# Reading a Binder One Replacement at a Time: The NHL Repeat Protein

The target is the NHL repeat protein from Planctomycetes bacterium Pla133, possibly a single domain of it.

Target sequence: MHVAGFDTHNAFQITPSGLVTEIIDGTGDGAGNTLSNSRGVAVDGAGFVYVGGRFSSNAFRVCAPVEASEVVRLGAPPNPAAFLPGVTSGPVIGSIWDPVIDHTSFLPGATIDFLAVGAVASDFPSPLGTVLVGISPLSVVTSSPGTPLAVPIPVNWDIVGVTLPTQGGSIGSGLEIVLANALDITIGTF

Starting binder: MSPEELAKLNDEVKRVVAGGDEDVTDEKLEKVIELLKGSDNPAAVMYRKAFEKVYELRQAARRQ

This is the structural model for those sequences.
């Protein structure tokens, strides 16, 4: 539910649990387009909130808050559950998502940790473990073993609520690869 | 989610780069990447993409 504050020059989201969040204030877009005497709130089918300013003679498009998430998926046969959620942040716009691989549980001699990002989930058994992300397209990020994989999430409101499969793995000194679980992430605002 | 939106997100995430690692030699990486070329097996592709990324980052770091 959304409510405009006419005399307070703002608008709020109210969740079913009763949490109230200010989604826009009188500074408007922060770039000189101010909001005065907010009046009327509309929500489109994509979840964008539109707030009109009666005395500022303008309107703003605001994304409703979305909680980021990281959902573990082990595969069949299951991979080691060693690709762990972000240490300091989940996949939140404007943050660095920093998941970590606990390679000591499955490949103690690892020399590289990696994270693969795909467009679609998969479940393809292999000698390396189950491949849990589709390979076309596929992007890879690496880190020193045990160091979090630092993934900057852009400030981009169009990606809020997008879900992506990701999968961790480690590479040993003999170039052996062992795959860990997937984290199926949802890009959020908090 | 549309394929266009996935492509935009994929491009933005690709700008995220972890540093290279010293434990895998360039000669080994080149040989393994070459051996894995042409395979469409999903595990082989995952393997090759991980090594290609490591090799790419190491080459970039040596140039600047």
């Amino acid at each position: 539910m959304h409510v405009a504050g006419f005399d307070t020059h703002n608008a709020f989201q109210i969740t079913p649990s009763g949490l109230v969040t200010e989604i826009i204030d009188g500074t408007g877009d922060g770039a000189g387009n101010t909001l005065s005497n907010s009046r009327g709130v509309a929500v489109d089918g994509a979840g964008f909130v539109y707030v009109g300013g009666r005395f500022s003679s303008n309107a703003f498009r605001v994304c409703a808050p979305v909680e980021a998430s990281e959902v573990v998926r082990l595969g069949a046969p299951p991979n080691p559950a060693a690709f762990l959620p972000g240490v300091t942040s989940g996949p939140v716009i404007g943050s660095i998502w920093d998941p970590v691989i606990d390679h000591t549980s499955f490949l103690p001699g690892a020399t590289i940790d990696f994270l693969a990002v795909g467009a679609v989930a998969s479940d393809f058994p292999s000698p390396l473990g189950t491949v849990l992300v589709g390979i076309s397209p596929l992007s890879v990020v690496t880190s020193s073993p045990g160091t979090p994989l630092a993934v900057p999430i852009p400030v981009n409101w169009d990606i809020v609520g997008v879900t992506l499969p990701t999968q961790g793995g480690s590479i040993g000194s003999g170039l052996e690869i062992v795959l860990a679980n997937a984290l199926d992430i949802t890009i959020g605002t908090f | 989610m549309s394929p266009e939106e996935l492509a935009k997100l994929n491009d933005e995430v690709k700008r995220v780069v972890a540093g290279g690692d010293e434990d895998v030699t360039d000669e080994k990486l080149e040989k393994v990447i070459e051996l894995l070329k042409g395979s469409d097996n999903p595990a082989a592709v995952m393997y090759r993409k991980a090594f290609e990324k490591v090799y790419e980052l190491r080459q970039a770091a040596r140039r600047q």

Every structure here, and every gain, loss or neutral effect, is a computed estimate and not a laboratory measurement.

## Round 1: p.Pro42Ser

Position 42 of the binder lies in helix 3. The parent is the starting binder, and its modelled placement on the target is too uncertain to say what Pro42 touches. The replacement trades a rigid, greasy ring for a small polar side chain. Can you tell me whether p.Pro42Ser improves or worsens binding to the target?

Result: It worsens it, by prediction, so the starting binder remains the parent. The placement is still unreliable with Ser42, so no contact explains the drop.

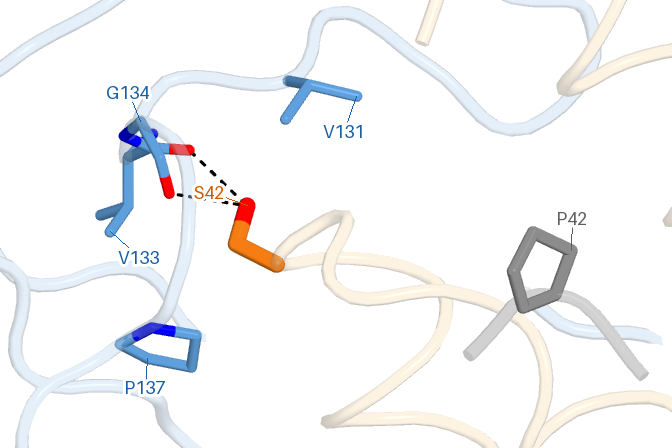
Close-up of p.Pro42Ser, with the old side chain gray, the new one orange and the target's Val131, Val133, Gly134 and Pro137 blue; the old binder is laid onto the new pose. Each close-up shows one of several predicted models, with close polar atoms joined by dashes; a bond that most other predictions lack is treated as absent in the text.

## Round 2: p.Lys28Ile

Now move to helix 2 of the same parent. Lys28 is long and positively charged, and again its surroundings cannot be read with any trust. Isoleucine removes the charge and puts a branched, greasy side chain there. Is binding to the target diminished in the p.Lys28Ile variant?

Result: Yes, diminished, according to the model, and the parent stands. With no dependable pose before or after, the contacts offer no reason.

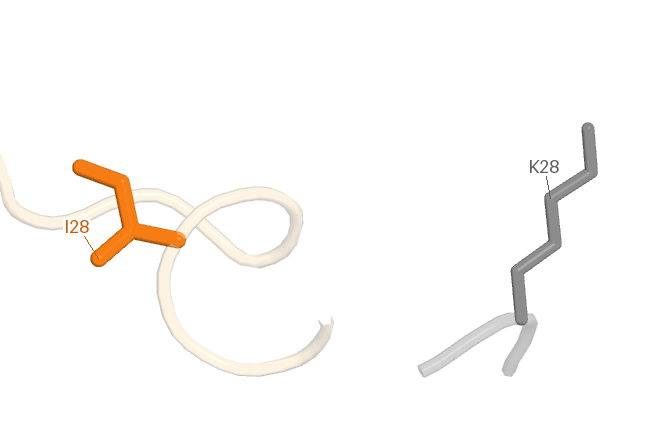
Close-up of p.Lys28Ile, the old binder laid onto the new pose, with no target residue close enough to be drawn.

## Round 3: p.Ala50Val

Position 50 is in the middle of helix 3. The parent is still the starting binder, so what Ala50 touches is unknown. Valine is greasy like alanine, but larger. Would p.Ala50Val tighten or loosen the grip on the target?

Result: Tighten it, the prediction says, and this variant becomes the parent. The contacts can now be read: Val50 nestles against the target's Phe114, Val140, Ile171 and Ile177. A likely reason is that valine's extra bulk fills space beside these greasy side chains.

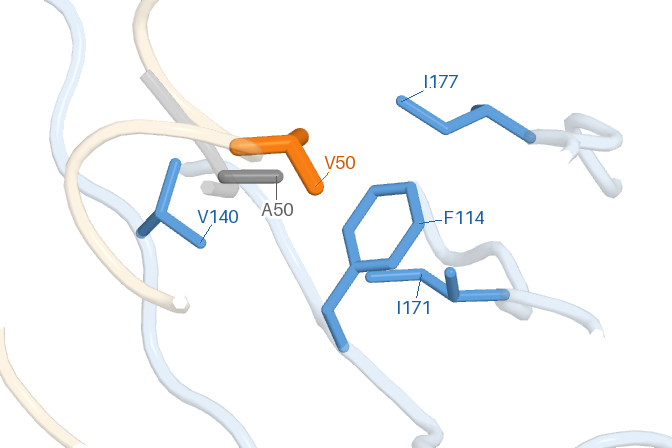
Close-up of p.Ala50Val with the target's Phe114, Val140, Ile171 and Ile177.

## Round 4: p.Leu57Tyr

Further along helix 3, the parent's Leu57 rests on the target's Thr142. Tyrosine is larger, aromatic and carries a hydroxyl group. How would you rate p.Leu57Tyr as a modification to the binder's binding?

Result: Harmful, most likely, and the parent is kept. Tyr57 holds no lasting contact with the target. Binder Lys53 picks up Thr142 instead, while Leu29 lets go of the target's Leu175. Perhaps the larger ring does not fit where leucine does.

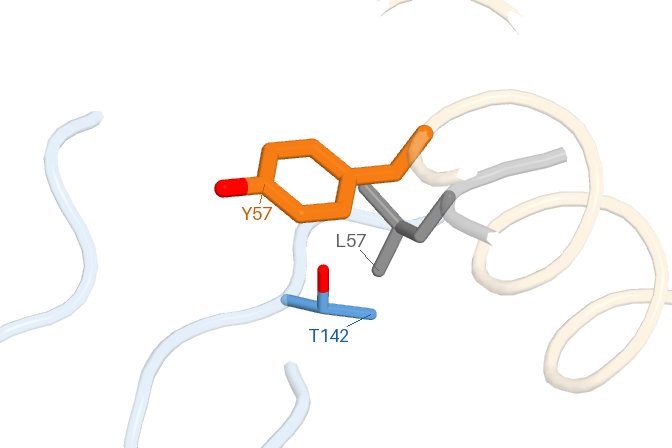
Close-up of p.Leu57Tyr with the target's Thr142.

## Round 5: p.Val17Gly

In helix 1, the parent's Val17 sits against the target's Gly174 and Leu175. Glycine has no side chain beyond a hydrogen, and it usually makes a helix more flexible. How would p.Val17Gly change the binder's engagement with the target?

Result: It strengthens engagement in the model, and the variant is the new parent. Gly17 itself only grazes Gly174 and Leu175. Elsewhere, binder Asp23 reaches Ser173, Val32 reaches Leu175 and Phe51 reaches Ile171, though Leu29 loses Leu175. Removing the valine may leave room for neighbors to settle closer.

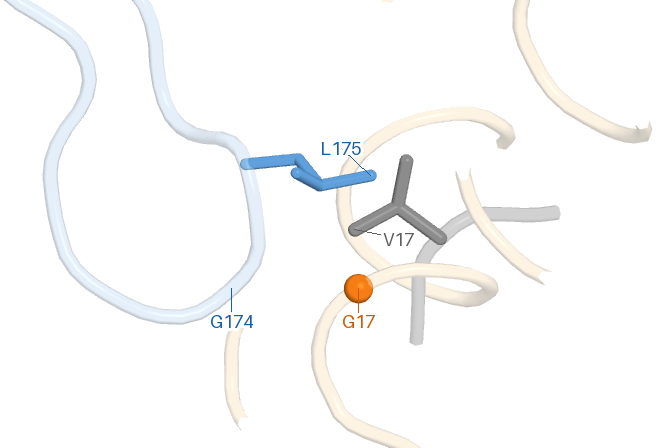
Close-up of p.Val17Gly with the target's Gly174 and Leu175.

## Round 6: p.Pro3Tyr/p.Leu6Phe

Two replacements arrive together near the start of helix 1. In the parent, Pro3 makes only slight contact with the target's Pro127, and Leu6 lies against the same proline. Both positions receive an aromatic ring. Can you tell me whether p.Pro3Tyr/p.Leu6Phe improves or worsens binding to the target?

Result: It improves it, by prediction, and the pair is carried forward. Tyr3 now covers Pro125, Ser126 and Pro127, and Phe6 covers Pro127 and Leu128. Binder Ala43 also meets Leu128. Aromatic rings commonly pack well on proline, which may be the reason, but this round cannot divide the credit between the two.

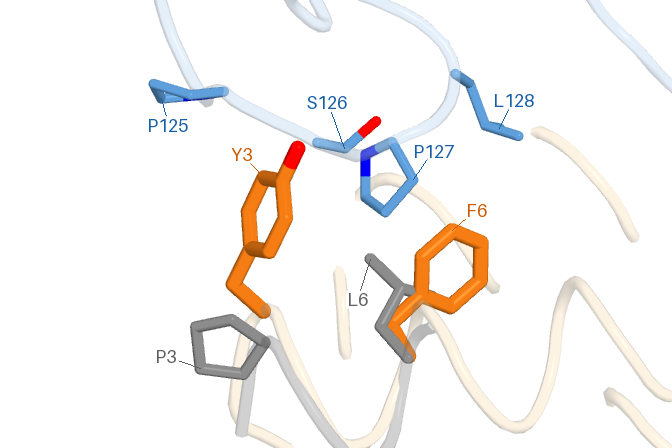
Close-up of p.Pro3Tyr/p.Leu6Phe with the target's Pro125, Ser126, Pro127 and Leu128.

## Round 7: p.Lys49Glu/p.Phe51Tyr

Back in helix 3, the parent's Lys49 hydrogen-bonds to the backbone of the target's Ile135 and lies along Leu138. Phe51 is set among Ile171, Leu175 and Ile177. One replacement reverses a charge; the other adds a hydroxyl to a ring. Is binding to the target diminished in the p.Lys49Glu/p.Phe51Tyr variant?

Result: Yes, diminished, in the computed ranking, and the parent stays. Glu49 keeps Leu138 but not the hydrogen bond. Tyr51 keeps its greasy neighbors and gains a hydrogen bond to the backbone of Leu175. Binder Val24 gains Leu175, and Ala43 loses Leu128. The reversed charge or the added polar group could be at fault; the pair does not say which.

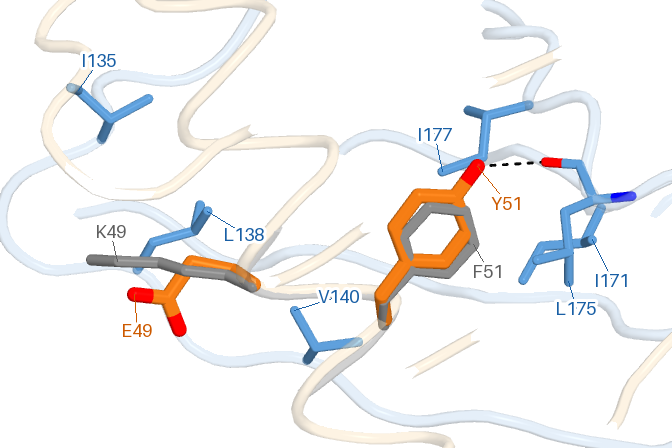
Close-up of p.Lys49Glu/p.Phe51Tyr with the target's Ile135, Leu138, Val140, Ile171, Leu175 and Ile177.

## Round 8: p.Ala7Leu

Next to Phe6 in helix 1, the parent's Ala7 just brushes the target's Pro127. Leucine offers far more greasy surface. Would p.Ala7Leu tighten or loosen the grip on the target?

Result: Loosen it, the model expects, so the parent is unchanged. Leu7 does press on Pro127, yet binder Tyr3 gives up Pro125. The bulkier side chain may be crowding its neighbors.

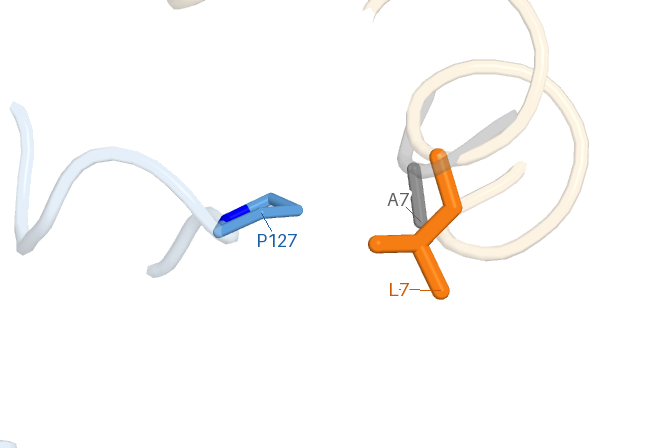
Close-up of p.Ala7Leu with the target's Pro127.

## Round 9: p.Ala18Phe

Toward the far end of helix 1, the parent's Ala18 has a faint contact with the target's Gly174. Phenylalanine puts a large ring there. How would you rate p.Ala18Phe as a modification to the binder's binding?

Result: Neutral, most likely, and the parent is retained. Phe18 rests more fully on Gly174. Glycine has no side chain to pack against, which may be why the ring brings no predicted benefit.

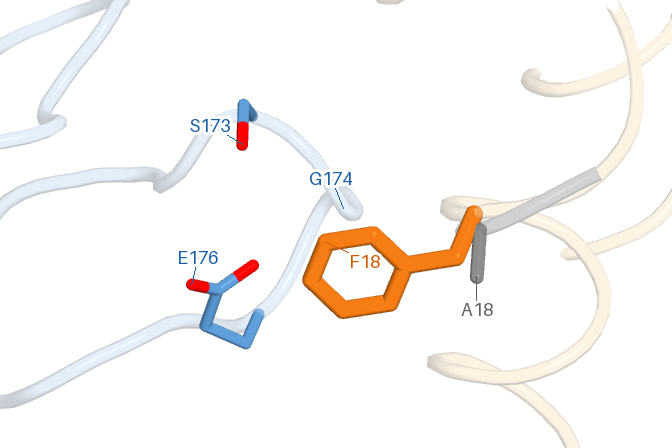
Close-up of p.Ala18Phe with the target's Ser173, Gly174 and Glu176.

## Round 10: p.Phe6Tyr

The parent's Phe6, in helix 1, lies on the target's Pro127 and Leu128. Tyrosine keeps the ring and adds one hydroxyl. How would p.Phe6Tyr change the binder's engagement with the target?

Result: It weakens engagement, by prediction, and phenylalanine stays in the parent. Tyr6 touches the same two residues, while Lys49 loses its hydrogen bond to the backbone of Ile135. The hydroxyl is probably a poor match for such greasy surroundings.

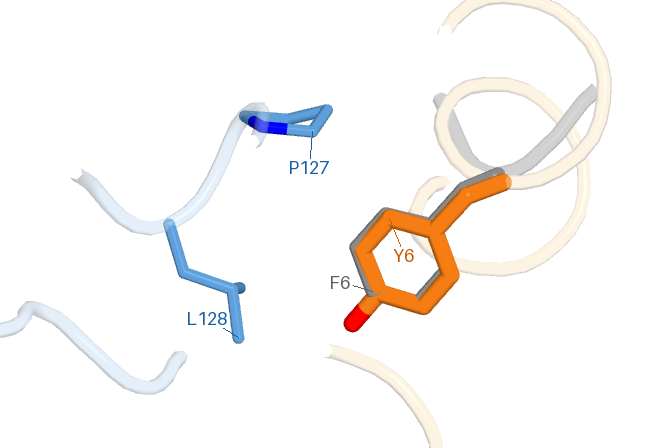
Close-up of p.Phe6Tyr with the target's Pro127 and Leu128.

## Round 11: p.Phe6Leu/p.Gly17Val

Here both replacements are in helix 1. The parent's Phe6 covers the target's Pro127 and Leu128, and Gly17 skims Ser173, Gly174 and Leu175. Leucine takes away the ring, and valine restores a side chain at 17. Can you tell me whether p.Phe6Leu/p.Gly17Val improves or worsens binding to the target?

Result: It worsens it, and by a large predicted margin; the parent holds. Leu6 sits on Ser126 and Pro127 but no longer on Leu128. Val17 presses on Gly174 and Leu175, and Val24 gains Leu175. Meanwhile Tyr3 loses Pro125, Lys14 loses Glu176 and Asp23 loses Ser173. Losing the ring and adding bulk at 17 may both contribute, in shares this round cannot separate.

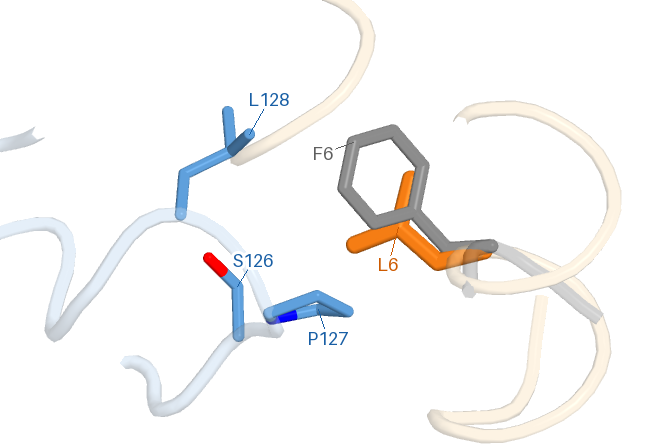
Close-up of p.Phe6Leu with the target's Ser126, Pro127 and Leu128.

## Round 12: p.Tyr47Gln

In helix 3, the parent's Tyr47 lies against the target's Leu128 and Ile177. Glutamine is polar, flexible and has no ring. Is binding to the target diminished in the p.Tyr47Gln variant?

Result: No; it is enhanced, in the model's estimate, and this variant becomes the parent. Gln47 touches the same two residues as before, so the contacts do not explain the gain.

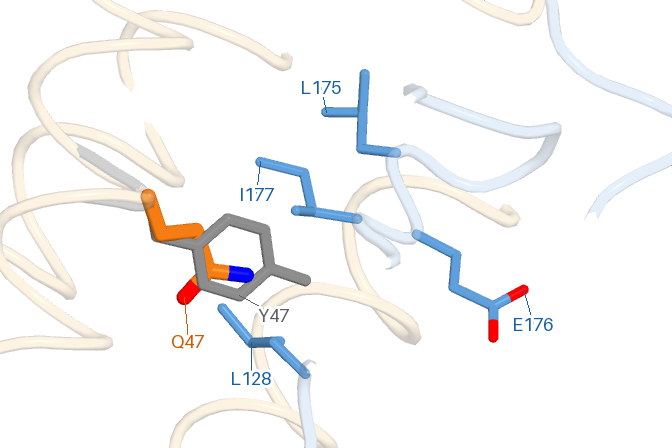
Close-up of p.Tyr47Gln with the target's Leu128, Leu175, Glu176 and Ile177.

## Round 13: p.Val45Ala

The parent's Val45, in helix 3, packs against the target's Ile135. Alanine trims it to a single methyl group. Would p.Val45Ala tighten or loosen the grip on the target?

Result: Neither, likely, and the parent stays. Ala45 still meets Ile135. Phe6 adds Ser126, and Lys49 now leans on Ile135 in place of its hydrogen bond to that residue's backbone. These small exchanges may simply offset one another.

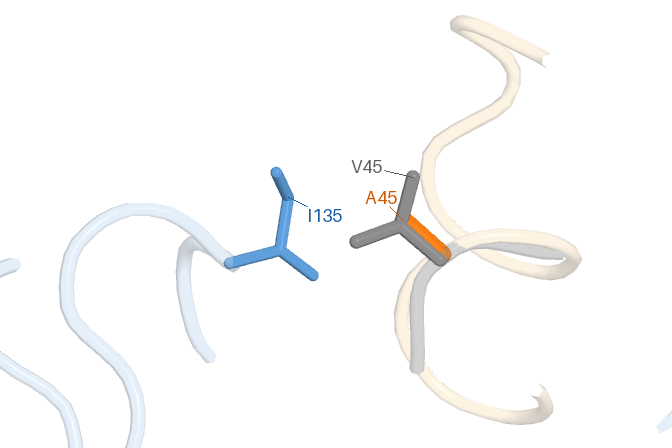
Close-up of p.Val45Ala with the target's Ile135.

## Round 14: p.Met46Phe

Beside it in helix 3, the parent's Met46 rests on the target's Ala116 and Leu138. Phenylalanine swaps a flexible chain for a rigid ring. How would you rate p.Met46Phe as a modification to the binder's binding?

Result: Neutral, most likely, so the parent is not replaced. Phe46 spreads over Phe114, Ala116, Val131, Ile135, Leu138 and Leu179, and Phe6 gains Ser126, while Asp23 loses Thr111. The wider contact does not translate into a predicted gain, and the contacts do not make clear why.

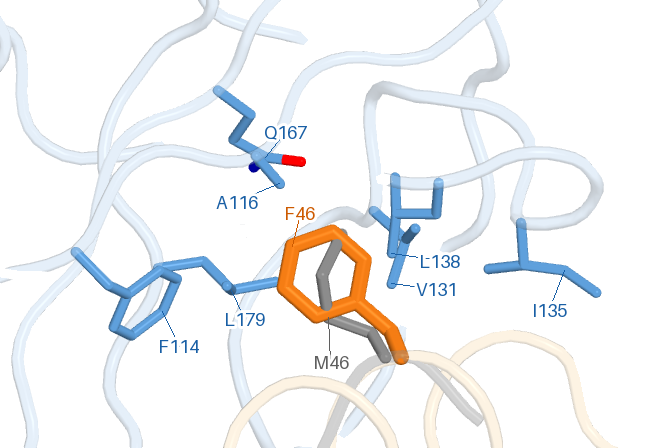
Close-up of p.Met46Phe with the target's Phe114, Ala116, Val131, Ile135, Leu138, Gln167 and Leu179.

## Round 15: p.Ala43Leu

Near the start of helix 3, the parent's Ala43 lightly meets the target's Phe124, Ser126, Leu128 and Val131. Leucine is greasy too, but much bigger. How would p.Ala43Leu change the binder's engagement with the target?

Result: It weakens engagement severely, by prediction, and alanine stays in the parent. Leu43 packs on Phe124 and Ser126, Val24 gains Leu175 and Met46 gains Val131. In exchange, Asn41 and Pro42 both lose Phe124, and Asp23 loses Thr111. The extra bulk probably pushes neighboring residues away from the target.

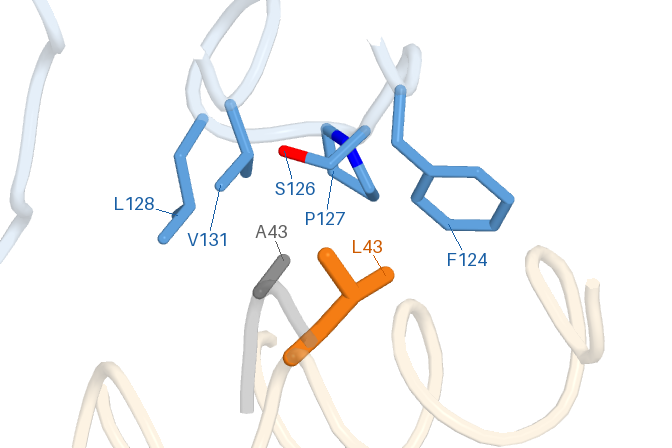
Close-up of p.Ala43Leu with the target's Phe124, Ser126, Pro127, Leu128 and Val131.

## Round 16: p.Lys49His

The parent's Lys49, in helix 3, hydrogen-bonds to the backbone of the target's Ile135 and lies along Leu138. Histidine is shorter and carries less positive charge. Can you tell me whether p.Lys49His improves or worsens binding to the target?

Result: Neither; it looks neutral in the prediction, and the parent is kept. His49 holds on to Leu138 and gives up the hydrogen bond. That bond may therefore count for little here.

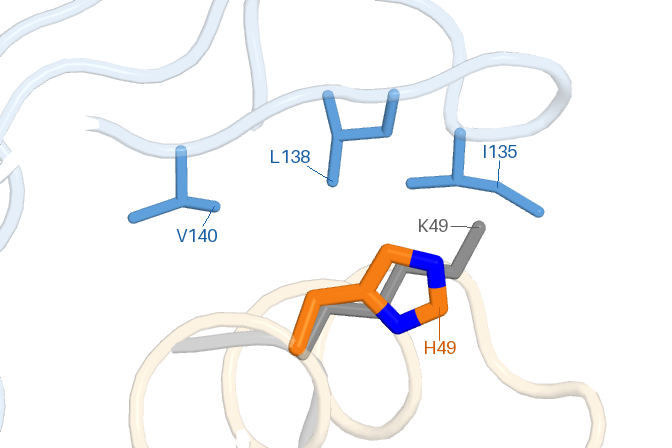
Close-up of p.Lys49His with the target's Ile135, Leu138 and Val140.

## Round 17: p.Asp23Gln/p.Phe51Leu

One replacement is in a loop, the other in helix 3. The parent's Asp23 touches the target's Thr111 and Ser173, and Phe51 lies among Ile171, Leu175 and Ile177. Glutamine removes a negative charge; leucine removes a ring. Is binding to the target diminished in the p.Asp23Gln/p.Phe51Leu variant?

Result: Yes, diminished, the model suggests, and the parent stands. Gln23 has no stable contact with the target, and Leu51 loses Ile177. Val24 and Leu29 gain Leu175, and Gln47 forms a hydrogen bond to its backbone. The lost contacts at 23 and 51 plausibly outweigh those gains, though the two replacements cannot be judged separately.

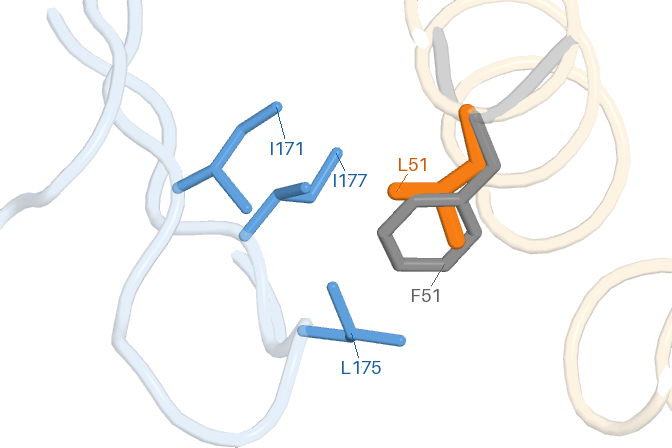
Close-up of p.Phe51Leu with the target's Ile171, Leu175 and Ile177.

## The best design

The best design is the parent that emerges from round 12. It carries p.Pro3Tyr, p.Leu6Phe, p.Val17Gly, p.Tyr47Gln and p.Ala50Val, and it is predicted to bind far better than the starting binder.

Best binder: MSYEEFAKLNDEVKRVGAGGDEDVTDEKLEKVIELLKGSDNPAAVMQRKVFEKVYELRQAARRQ

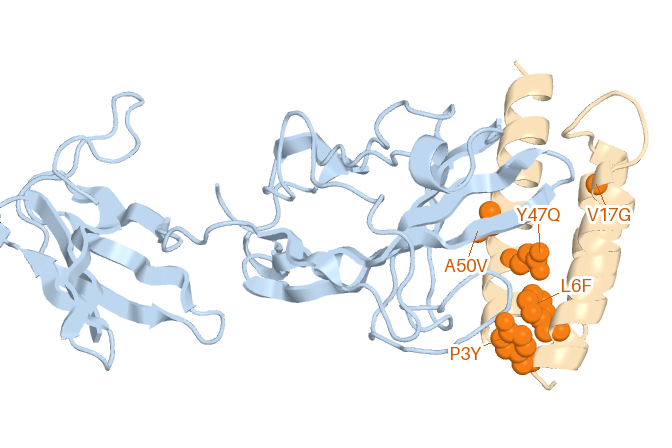
The whole final complex, with the target pale blue, the binder pale orange and the side chains that differ from the start shown as orange spheres.

## What this target wants from a binder

The predictions favor a greasy helix 3 laid across the target's strands. Position 50 carries much of this: valine, larger than alanine, suits the pocket of Phe114, Val140, Ile171 and Ile177. Phenylalanine is favored at 51, since tyrosine and leucine both appear in weaker variants, though each comes with a second replacement. At 57, leucine is preferred to tyrosine.

Helix 1 is favored to meet the loop around Pro127 with aromatic side chains. At 6, the plain ring of phenylalanine does better than tyrosine; leucine also fares badly, but only alongside a change at 17. Tyrosine at 3 looks useful, though it is tested only together with Phe6.

Small residues matter as well. Glycine is favored over valine at 17, and alanine over leucine at 7 and 43, where added bulk gains contact locally but costs it nearby. Glutamine is favored over tyrosine at 47, for reasons the contacts leave open.

Some positions look tolerant: 18 accepts phenylalanine, 45 alanine, 46 phenylalanine and 49 histidine, all without a predicted change. Glutamate at 49 and glutamine at 23 are less certain, because each is tried only within a losing pair. Pro42 and Lys28 are best kept, on the weaker evidence of rounds with no reliable pose.

What to avoid, then, is bulk where the fit is already close, and a hydroxyl added to Phe6. More contact alone is not a dependable sign of stronger predicted binding.